User: What chemical problem does this site on a bacterial type II toxin-antitoxin RelE/ParE family toxin pose for a nanobody?

Target: MMASNLIWEEEAIDDRADYFEWLYQQNPKAAEDADQYIEDTVDLLIENPFLGKDSEIVSGVRVLIIKGLSLNVYYQEGHGTVKVLRVLHQSRNIAKLI

Starting nanobody: QVQLVESGGGLVQPGGSLRLSCVASGFTSDNYVINWFRQAPGKEREFVAGVDSYTGSTYYADSVKGRFTVSRDDAKNTVYLQMNSLKPEDTGVYYCKRHDLDEFLVLWGQGTQVTVSS

Structure prediction before any mutation:
């Protein structure tokens, strides 16, 4: 079932901006392309909120993997809303960060 | 070189059926999403139906649920949209969009016109 809306939590917005700024210092074009790809990939959750897998660590949290960027998008789905919680490098210890 | 090509559109009377094809070539990943969108004149592009290749799950907009079915033929790298019980409101240009989840690749097809009219 499609979501009615998709919300970026403050921490997810900050995560996304941090990743962008880090990559921008190395390659501005790559940073812009990656940021667009993050946006496009997360928007898939509007059409299919269950695209990500259960996190197995935090109840009610799902993870959408962006393998090409080594990023995990942590989100919740409920009552027609997708809420993006974090966008973290796959090496991060998510139990302490969510 | 990657390509995504839709076909199967046409003129059909209300209540009729059409099957659209979305043929992919040149892709190296088998972890993808194919979403069908449509755009009627003067309206924004809207989601119709989709499939997640990894789980095989299909999902539909409420307006087409029960009338449209997505299916795949992996041997032909093709995703189909079977459209039954067509209505004038289904008229529009239908696009398939492929989002590769393992690589930086999002691609739209060129679109195929579907017209449902008496």
């Amino acid at each position: 079932m499609m979501a009615s809306n998709l919300i970026w939590e403050e921490e997810a917005i900050d995560d996304r901006a941090d990743y962008f700024e880090w990559l921008y210092q190395q390659n501005p074009k790559a940073a812009e392309d990656a940021d667009q790809y993050i946006e496009d990939t997360v928007d898939l959750l509007i059409e299919n909120p269950f695209l990500g897998k259960d996190s197995e660590i935090v109840s009610g949290v799902r993870v959408l993997i962006i393998k090409g960027l080594s990023l995990n998008v942590y989100y919740q789905e409920g009552h027609g809303t997708v809420k993006v919680l974090r966008v973290l490098h796959q090496s991060r210890n998510i139990a302490k960060l969510i | 070189q990657v390509q995504l090509v839709e076909s199967g559109g046409g003129l059909v009377q209300p209540g009729g059926s059409l099957r659209l094809s979305c043929v992919a070539s040149g892709f190296t990943s088998d972890n993808y999403v194919i979403n069908w969108f449509r755009q009627a004149p003067g309206k924004e592009r809207e989601f119709v139906a989709g499939v997640d290749s990894y789980t095989g799950s299909t999902y539909y907009a409420d307006s087409v649920k029960g009338r449209f079915t997505v299916s795949r033929d992996d041997a032909k790298n093709t995703v189909y949209l079977q459209m039954n019980s067509l209505k004038p409101e289904d008229t529009g240009v239908y696009y398939c969009k492929r989002h590769d989840l393992d690589e930086f690749l999002v691609l739209w097809g060129q679109g195929t016109q579907v017209t449902v009219s008496s």

Reply: Exposed hydrophobic side chains lie among polar and charged ones, so a binder must cover the former without stranding the latter. All structures and binding effects here are computed, and none is measured. Numbering runs sequentially along each chain, without an antibody scheme.

Initially, the nanobody's CDR3 lies against the toxin's helical Tyr37, Asp40, Thr41 and Leu44, reaching Gly68 and Leu69. Binder Val33 and Asp52 meet toxin Leu51, while binder Phe47 and Tyr59 meet toxin Glu47. Swaps are always in the nanobody, and each mutant is built on and compared with the incumbent, the best design so far.

User: What does p.Tyr54Asp do in CDR2?

Reply: Predicted binding is stronger, and this mutant becomes the incumbent. Tyr54 only grazes toxin Lys53, and the aspartate finds no lasting partner. A negative charge near that lysine may help, but the contacts do not establish why it wins.

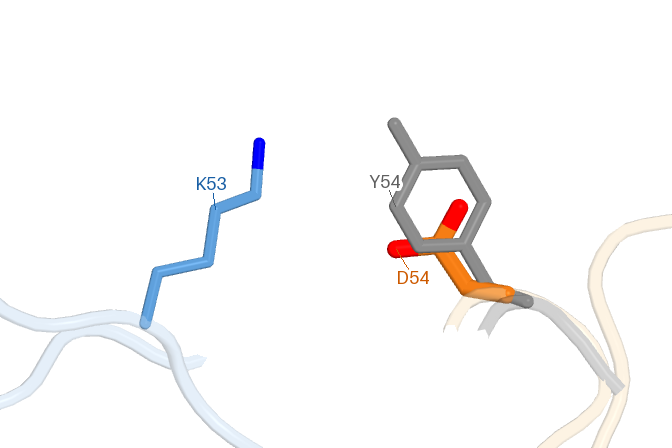
The p.Tyr54Asp swap near toxin Lys53, with the old side chain gray, the new one orange and target residues blue. These views use one predicted model apiece and draw its polar contacts as dashes; the description keeps to bonds found in a majority of the models.

User: What about p.Val33Arg in CDR1 with p.Asp52Met in CDR2?

Reply: Predicted affinity decreases sharply, and the mutant cannot be placed reliably. In the incumbent, Val33 rests against toxin Leu44 and Leu51, and Asp52 against Leu51. A long, charged arginine probably suits those leucines poorly, though either swap could be responsible.

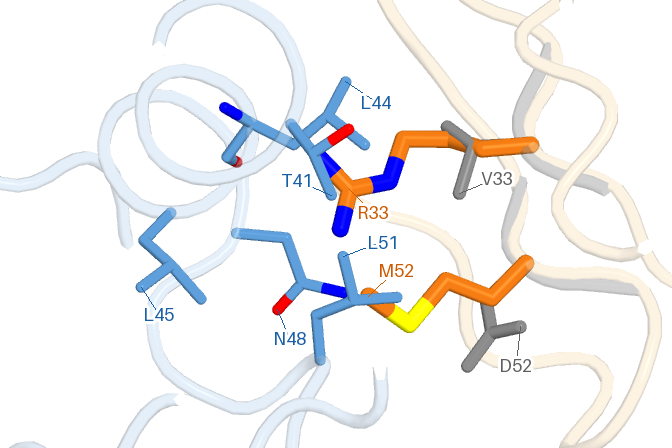
The p.Val33Arg and p.Asp52Met swaps overlaid on the earlier pose, near toxin Leu44 and Leu51.

User: And p.Leu101Phe with p.Phe104Ser, both in CDR3?

Reply: Predicted affinity increases, so both are carried forward. Leu101 only brushes the toxin, whereas Phe101 settles against its Leu44. Ser104 keeps contact with toxin Tyr37 but gives up Gly68 and Leu69. Binder His99 gains a hydrogen bond to Tyr37, and binder Asp102 a salt bridge to toxin Lys67. Moving the ring may seat the loop better, but the swaps' contributions cannot be separated.

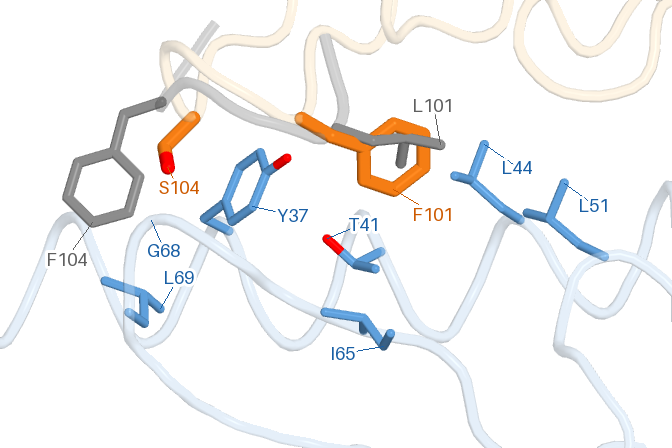
The p.Leu101Phe and p.Phe104Ser swaps with toxin Tyr37, Leu44, Gly68 and Leu69.

User: How does p.His99Tyr with p.Ser104Met fare in that loop?

Reply: Predicted binding is much weaker. His99 hydrogen-bonds to toxin Tyr37 and Thr41 and lies against Asp40 and Leu44; tyrosine retains only Leu44. Met104 reaches toxin Gly68 and Leu69, but the binder loses the Asp100 backbone bond to Tyr37, the salt bridge and Val33's contact with Leu51. The larger ring at 99 plausibly disrupts a snug polar fit, although methionine may contribute.

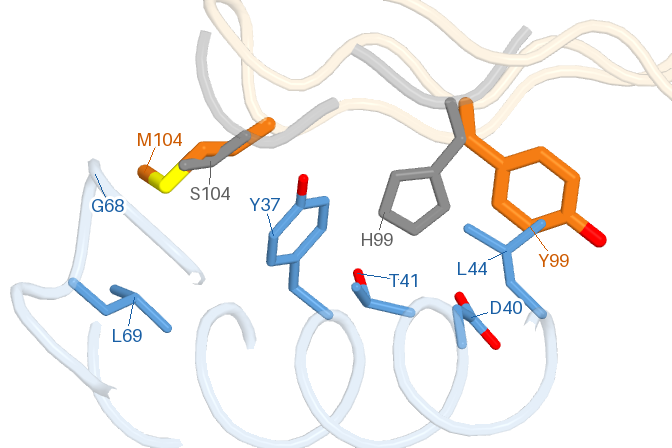
The p.His99Tyr and p.Ser104Met swaps with toxin Tyr37, Asp40, Thr41 and Leu44.

User: What follows from p.Asp54Asn plus p.Phe101Val?

Reply: Predicted affinity decreases greatly, with no dependable binding arrangement. The pair removes a charge near toxin Lys53 and the ring against toxin Leu44, and this mutant alone cannot say which matters.

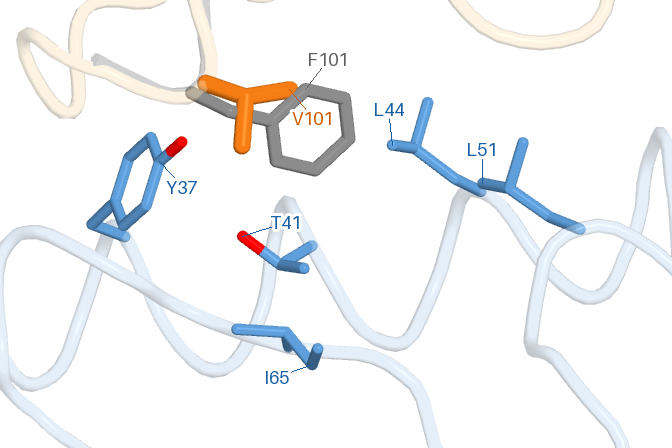
The p.Phe101Val swap overlaid on the earlier pose, near toxin Tyr37, Thr41 and Leu44.

User: And p.Phe101Val by itself?

Reply: Predicted binding is again far weaker, and the placement again uncertain. This swap is therefore enough to cause a large loss. Valine is hydrophobic, but probably too short to cover toxin Leu44 as phenylalanine does.

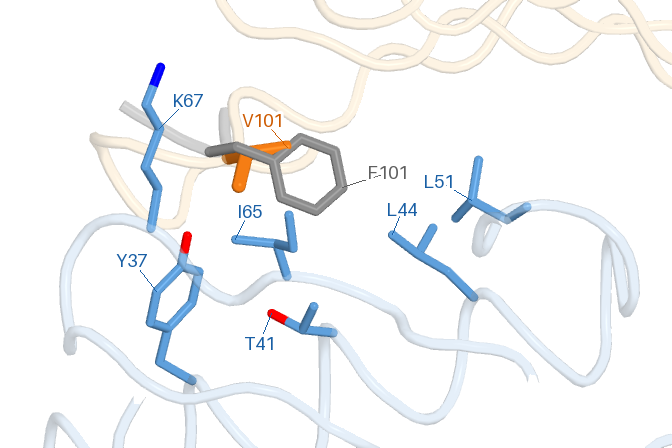
The p.Phe101Val swap with toxin Tyr37, Leu44 and Lys67.

User: What happens with p.Asn35Tyr in CDR1?

Reply: There is a large decrease in predicted affinity. Asn35 skims toxin Leu44 and Glu47; tyrosine presses against both and hydrogen-bonds to the Leu44 backbone. New hydrogen bonds also join binder Tyr59 to toxin Asn48, and the backbones of binder Phe101 and toxin Gly68. However, Val33 loses toxin Leu51, Tyr59 loses Glu47, and the salt bridge breaks. The bulky ring seems to make its contacts by displacing others.

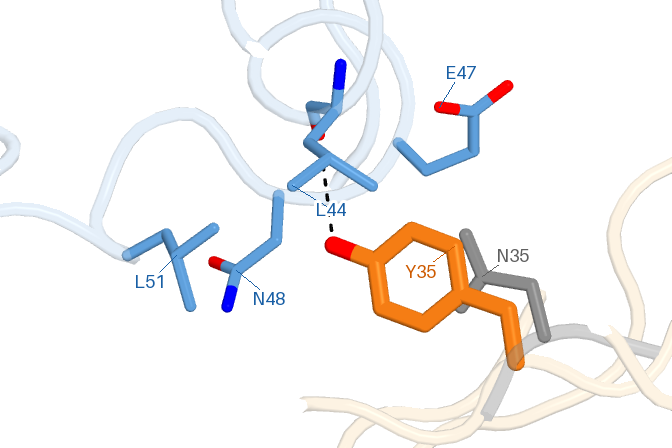
The p.Asn35Tyr swap among toxin Leu44, Glu47, Asn48 and Leu51.

User: How about p.Ile34Met in CDR1, with p.Ser104Gly and p.Val106Ile in CDR3?

Reply: Predicted binding comes out much weaker. Neither residue at 34 engages the toxin, and Ile106 meets toxin Tyr37 and Asp40 just as valine does. The clearest change is at 104, where glycine only grazes the Tyr37 that serine rests against. Lost packing and a floppier loop are plausible causes, though glycine is not tested alone.

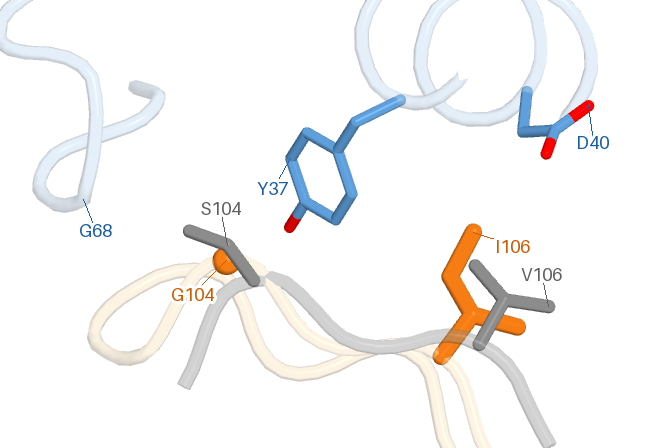
The p.Val106Ile and p.Ser104Gly swaps with toxin Tyr37, Asp40 and Gly68.

User: What of p.Asn35Val, p.Asp54Ser and p.Ser104Asn together?

Reply: Predicted affinity decreases. Val35 keeps only a faint touch on toxin Leu44, and Ser54 loses the slight contact with toxin Lys53. Asn104 extends from toxin Tyr37 to Gly68 and Leu69, hydrogen-bonding to the Gly68 backbone, while the salt bridge disappears. The new bond apparently does not repay the combined losses.

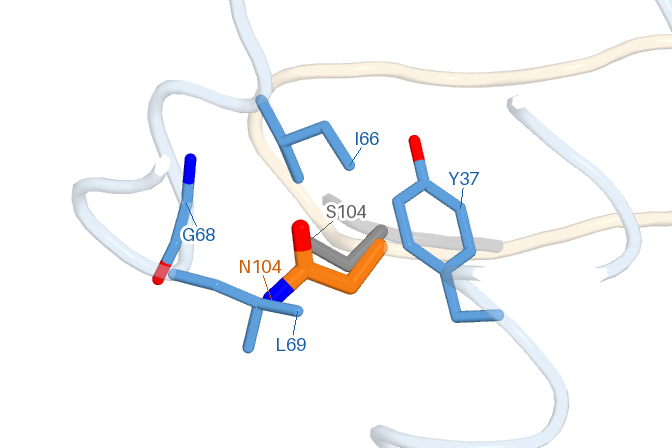
The p.Ser104Asn swap with toxin Tyr37, Gly68 and Leu69.

User: And p.Asp54Ser paired with p.Asp100Gly in CDR3?

Reply: Predicted binding is far weaker, without a trustworthy model of the complex. Asp100 bonds to toxin Tyr37 through its backbone, which glycine could also do, but added flexibility may unsettle the loop. Losing the charge near toxin Lys53 could matter too.

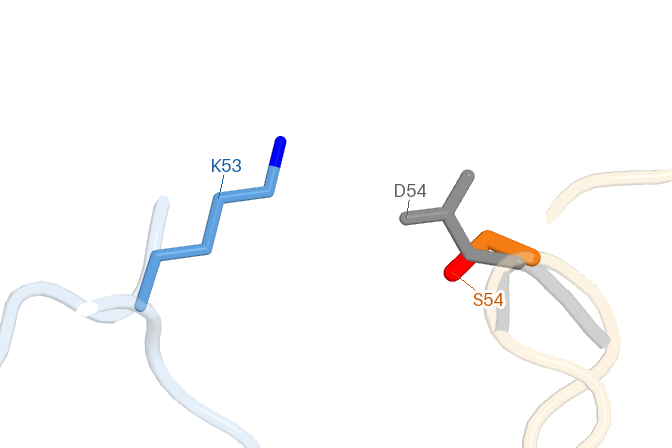
The p.Asp54Ser swap overlaid on the earlier pose, beside toxin Lys53.

User: What do p.Asp54Arg, p.Tyr59Phe and p.Phe101Leu do?

Reply: Together they decrease predicted affinity steeply. Arg54 has no stable contact and might be repelled by toxin Lys53. Phe59, in CDR2, preserves tyrosine's contacts with toxin Glu47 and Asn48. Leu101 merely brushes toxin Leu44 and its surroundings, and the salt bridge goes. This fits a preference for a ring at 101 without isolating it.

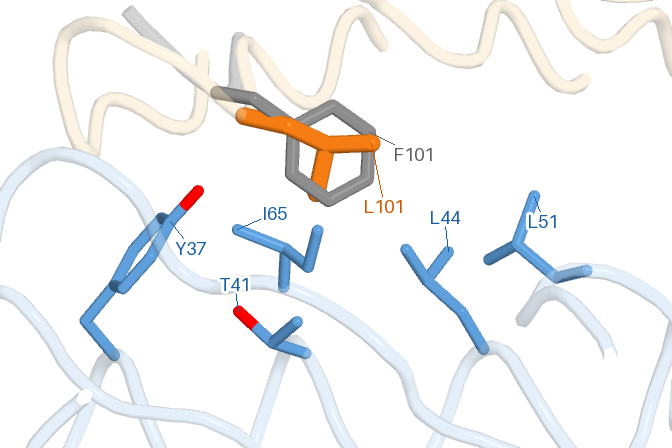
The p.Phe101Leu swap with toxin Tyr37, Thr41 and Leu44.

User: What about p.Lys97Asn, p.Asp102Leu and p.Val106Ile, all in CDR3?

Reply: Much weaker binding is predicted, and the mutant has no reliable placement. In the incumbent, Lys97 grazes toxin Leu44, Asp102 pairs with Lys67, and Val106 lies against Tyr37 and Asp40. Leucine cannot form that salt bridge, but any of the swaps might disturb the loop.

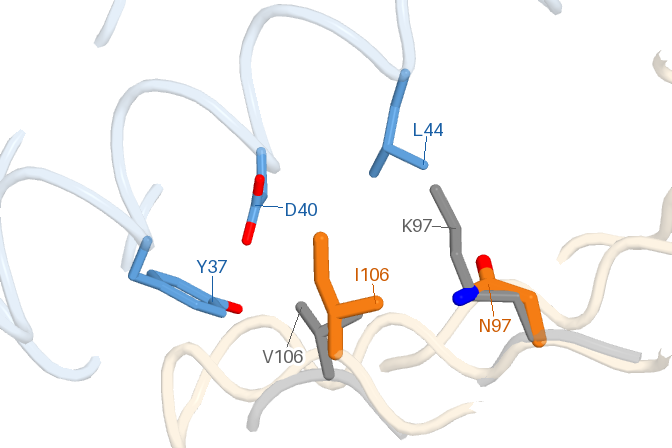
The p.Val106Ile and p.Lys97Asn swaps overlaid on the earlier pose, near toxin Tyr37, Asp40 and Leu44.

User: How does CDR3 take p.Asp100Leu with p.Leu105Ile?

Reply: Predicted binding is weaker. Leu100 preserves the backbone bond to toxin Tyr37, and Ile105 skims that tyrosine as leucine does. The contact lost is the neighboring salt bridge from binder Asp102, suggesting an indirect effect on loop shape.

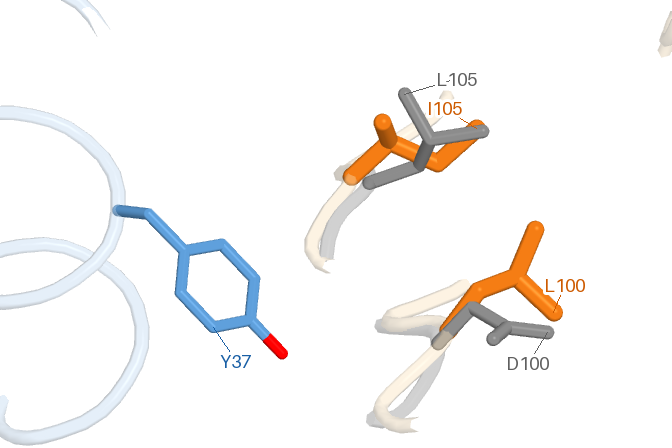
The p.Asp100Leu and p.Leu105Ile swaps beside toxin Tyr37.

User: And p.His99Pro with p.Leu105Val?

Reply: Predicted affinity decreases by a wide margin, and the binding arrangement is uncertain. Proline constrains the backbone and cannot reproduce histidine's hydrogen bonds to toxin Tyr37 and Thr41. It is the likelier cause, since Leu105 has only a glancing contact with Tyr37.

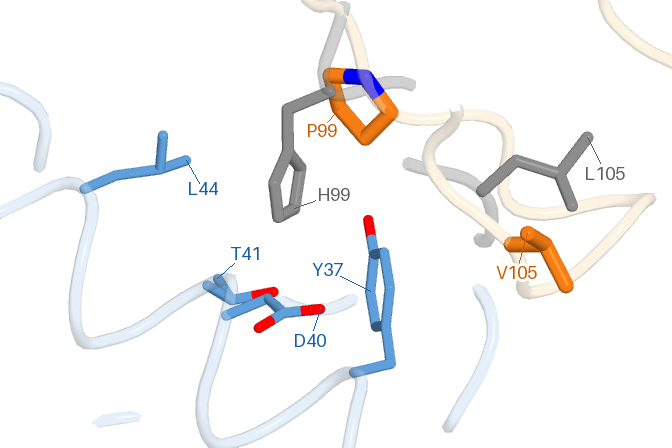
The p.His99Pro and p.Leu105Val swaps overlaid on the earlier pose, near toxin Tyr37, Asp40, Thr41 and Leu44.

User: What comes of p.Ile34Met, p.Ser57Asn in CDR2 and p.Ser104Val?

Reply: Predicted binding is stronger, making this the incumbent. Positions 34 and 57 make no lasting toxin contact before or after. Val104 adds toxin Gly68 and Leu69 to serine's contact with Tyr37, and binder Phe101 gains a backbone-to-backbone hydrogen bond with Gly68. A compact hydrophobic group may suit this spot, though valine cannot take sole credit. The salt bridge is lost here too, so its loss need not mean weaker predicted binding.

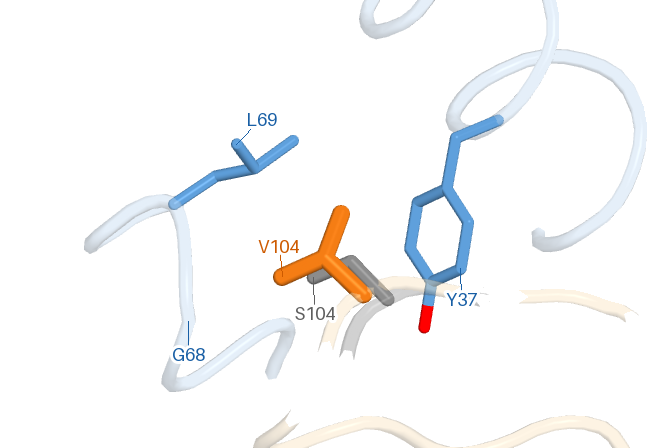
The p.Ser104Val swap with toxin Tyr37, Gly68 and Leu69.

User: What about p.Asn35His, p.Tyr59Lys and p.Leu105Met?

Reply: The predicted decrease in affinity is large. His35 grazes only toxin Leu44, and Met105, like leucine, skims Tyr37. Lys59 keeps toxin Asn48 but loses Glu47, despite their opposite charges. Binder Phe101 gains toxin Thr41, but Val33 loses Leu44 and framework Phe47 loses Met2. This side of the interface appears to loosen, with no single swap clearly responsible.

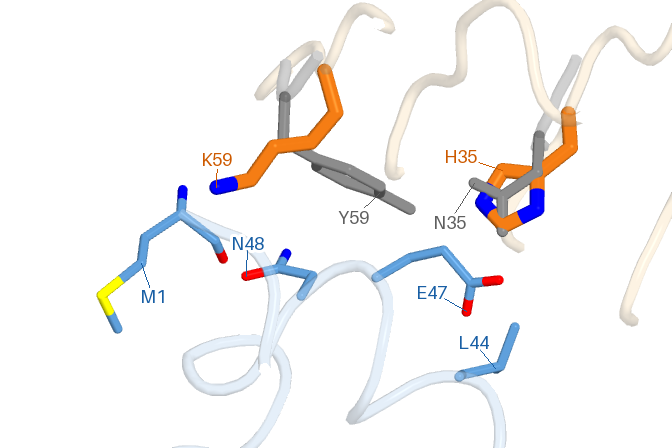
The p.Tyr59Lys and p.Asn35His swaps with toxin Leu44, Glu47 and Asn48.

User: Which design is best overall?

Reply: The incumbent carrying p.Ile34Met, p.Tyr54Asp, p.Ser57Asn, p.Leu101Phe and p.Phe104Val. Its predicted binding is far stronger than the starting nanobody's, and its interface is modelled with confidence.

Final nanobody: QVQLVESGGGLVQPGGSLRLSCVASGFTSDNYVMNWFRQAPGKEREFVAGVDSDTGNTYYADSVKGRFTVSRDDAKNTVYLQMNSLKPEDTGVYYCKRHDFDEVLVLWGQGTQVTVSS

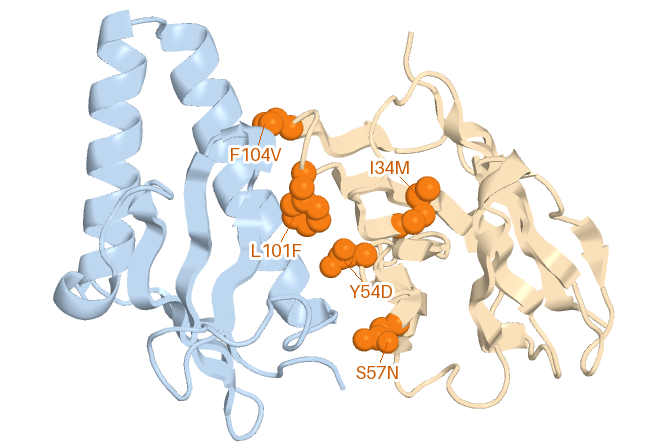
The final complex, with the toxin pale blue, the nanobody pale orange and side chains that differ from the start as orange spheres.

User: What does this target want from a binder?

Reply: The predictions favor a CDR3 fitted closely around toxin Tyr37 and Leu44. In the binder, that means a compact hydrogen-bonding ring, histidine, at 99 for Tyr37 and Thr41, and phenylalanine at 101 for Leu44 and Leu64. The backbones of 100 and 101 bond to toxin Tyr37 and Gly68, respectively. Small hydrophobic side chains serve at 104, against toxin Tyr37, Gly68 and Leu69, and at 106, against Tyr37.

Beyond that loop, the favored design keeps Val33 on toxin Leu44 and Leu51, Asp52 on Leu51, aromatic Phe47 and Tyr59 around toxin Glu47, and aspartate at 54.

The clearest things to avoid are shrinking 101 to valine and crowding 35 with tyrosine. Combined swaps also caution against replacing His99, putting arginine at 33 or introducing glycine into CDR3. An added hydrogen bond or salt bridge is, by itself, a poor guide to predicted affinity here.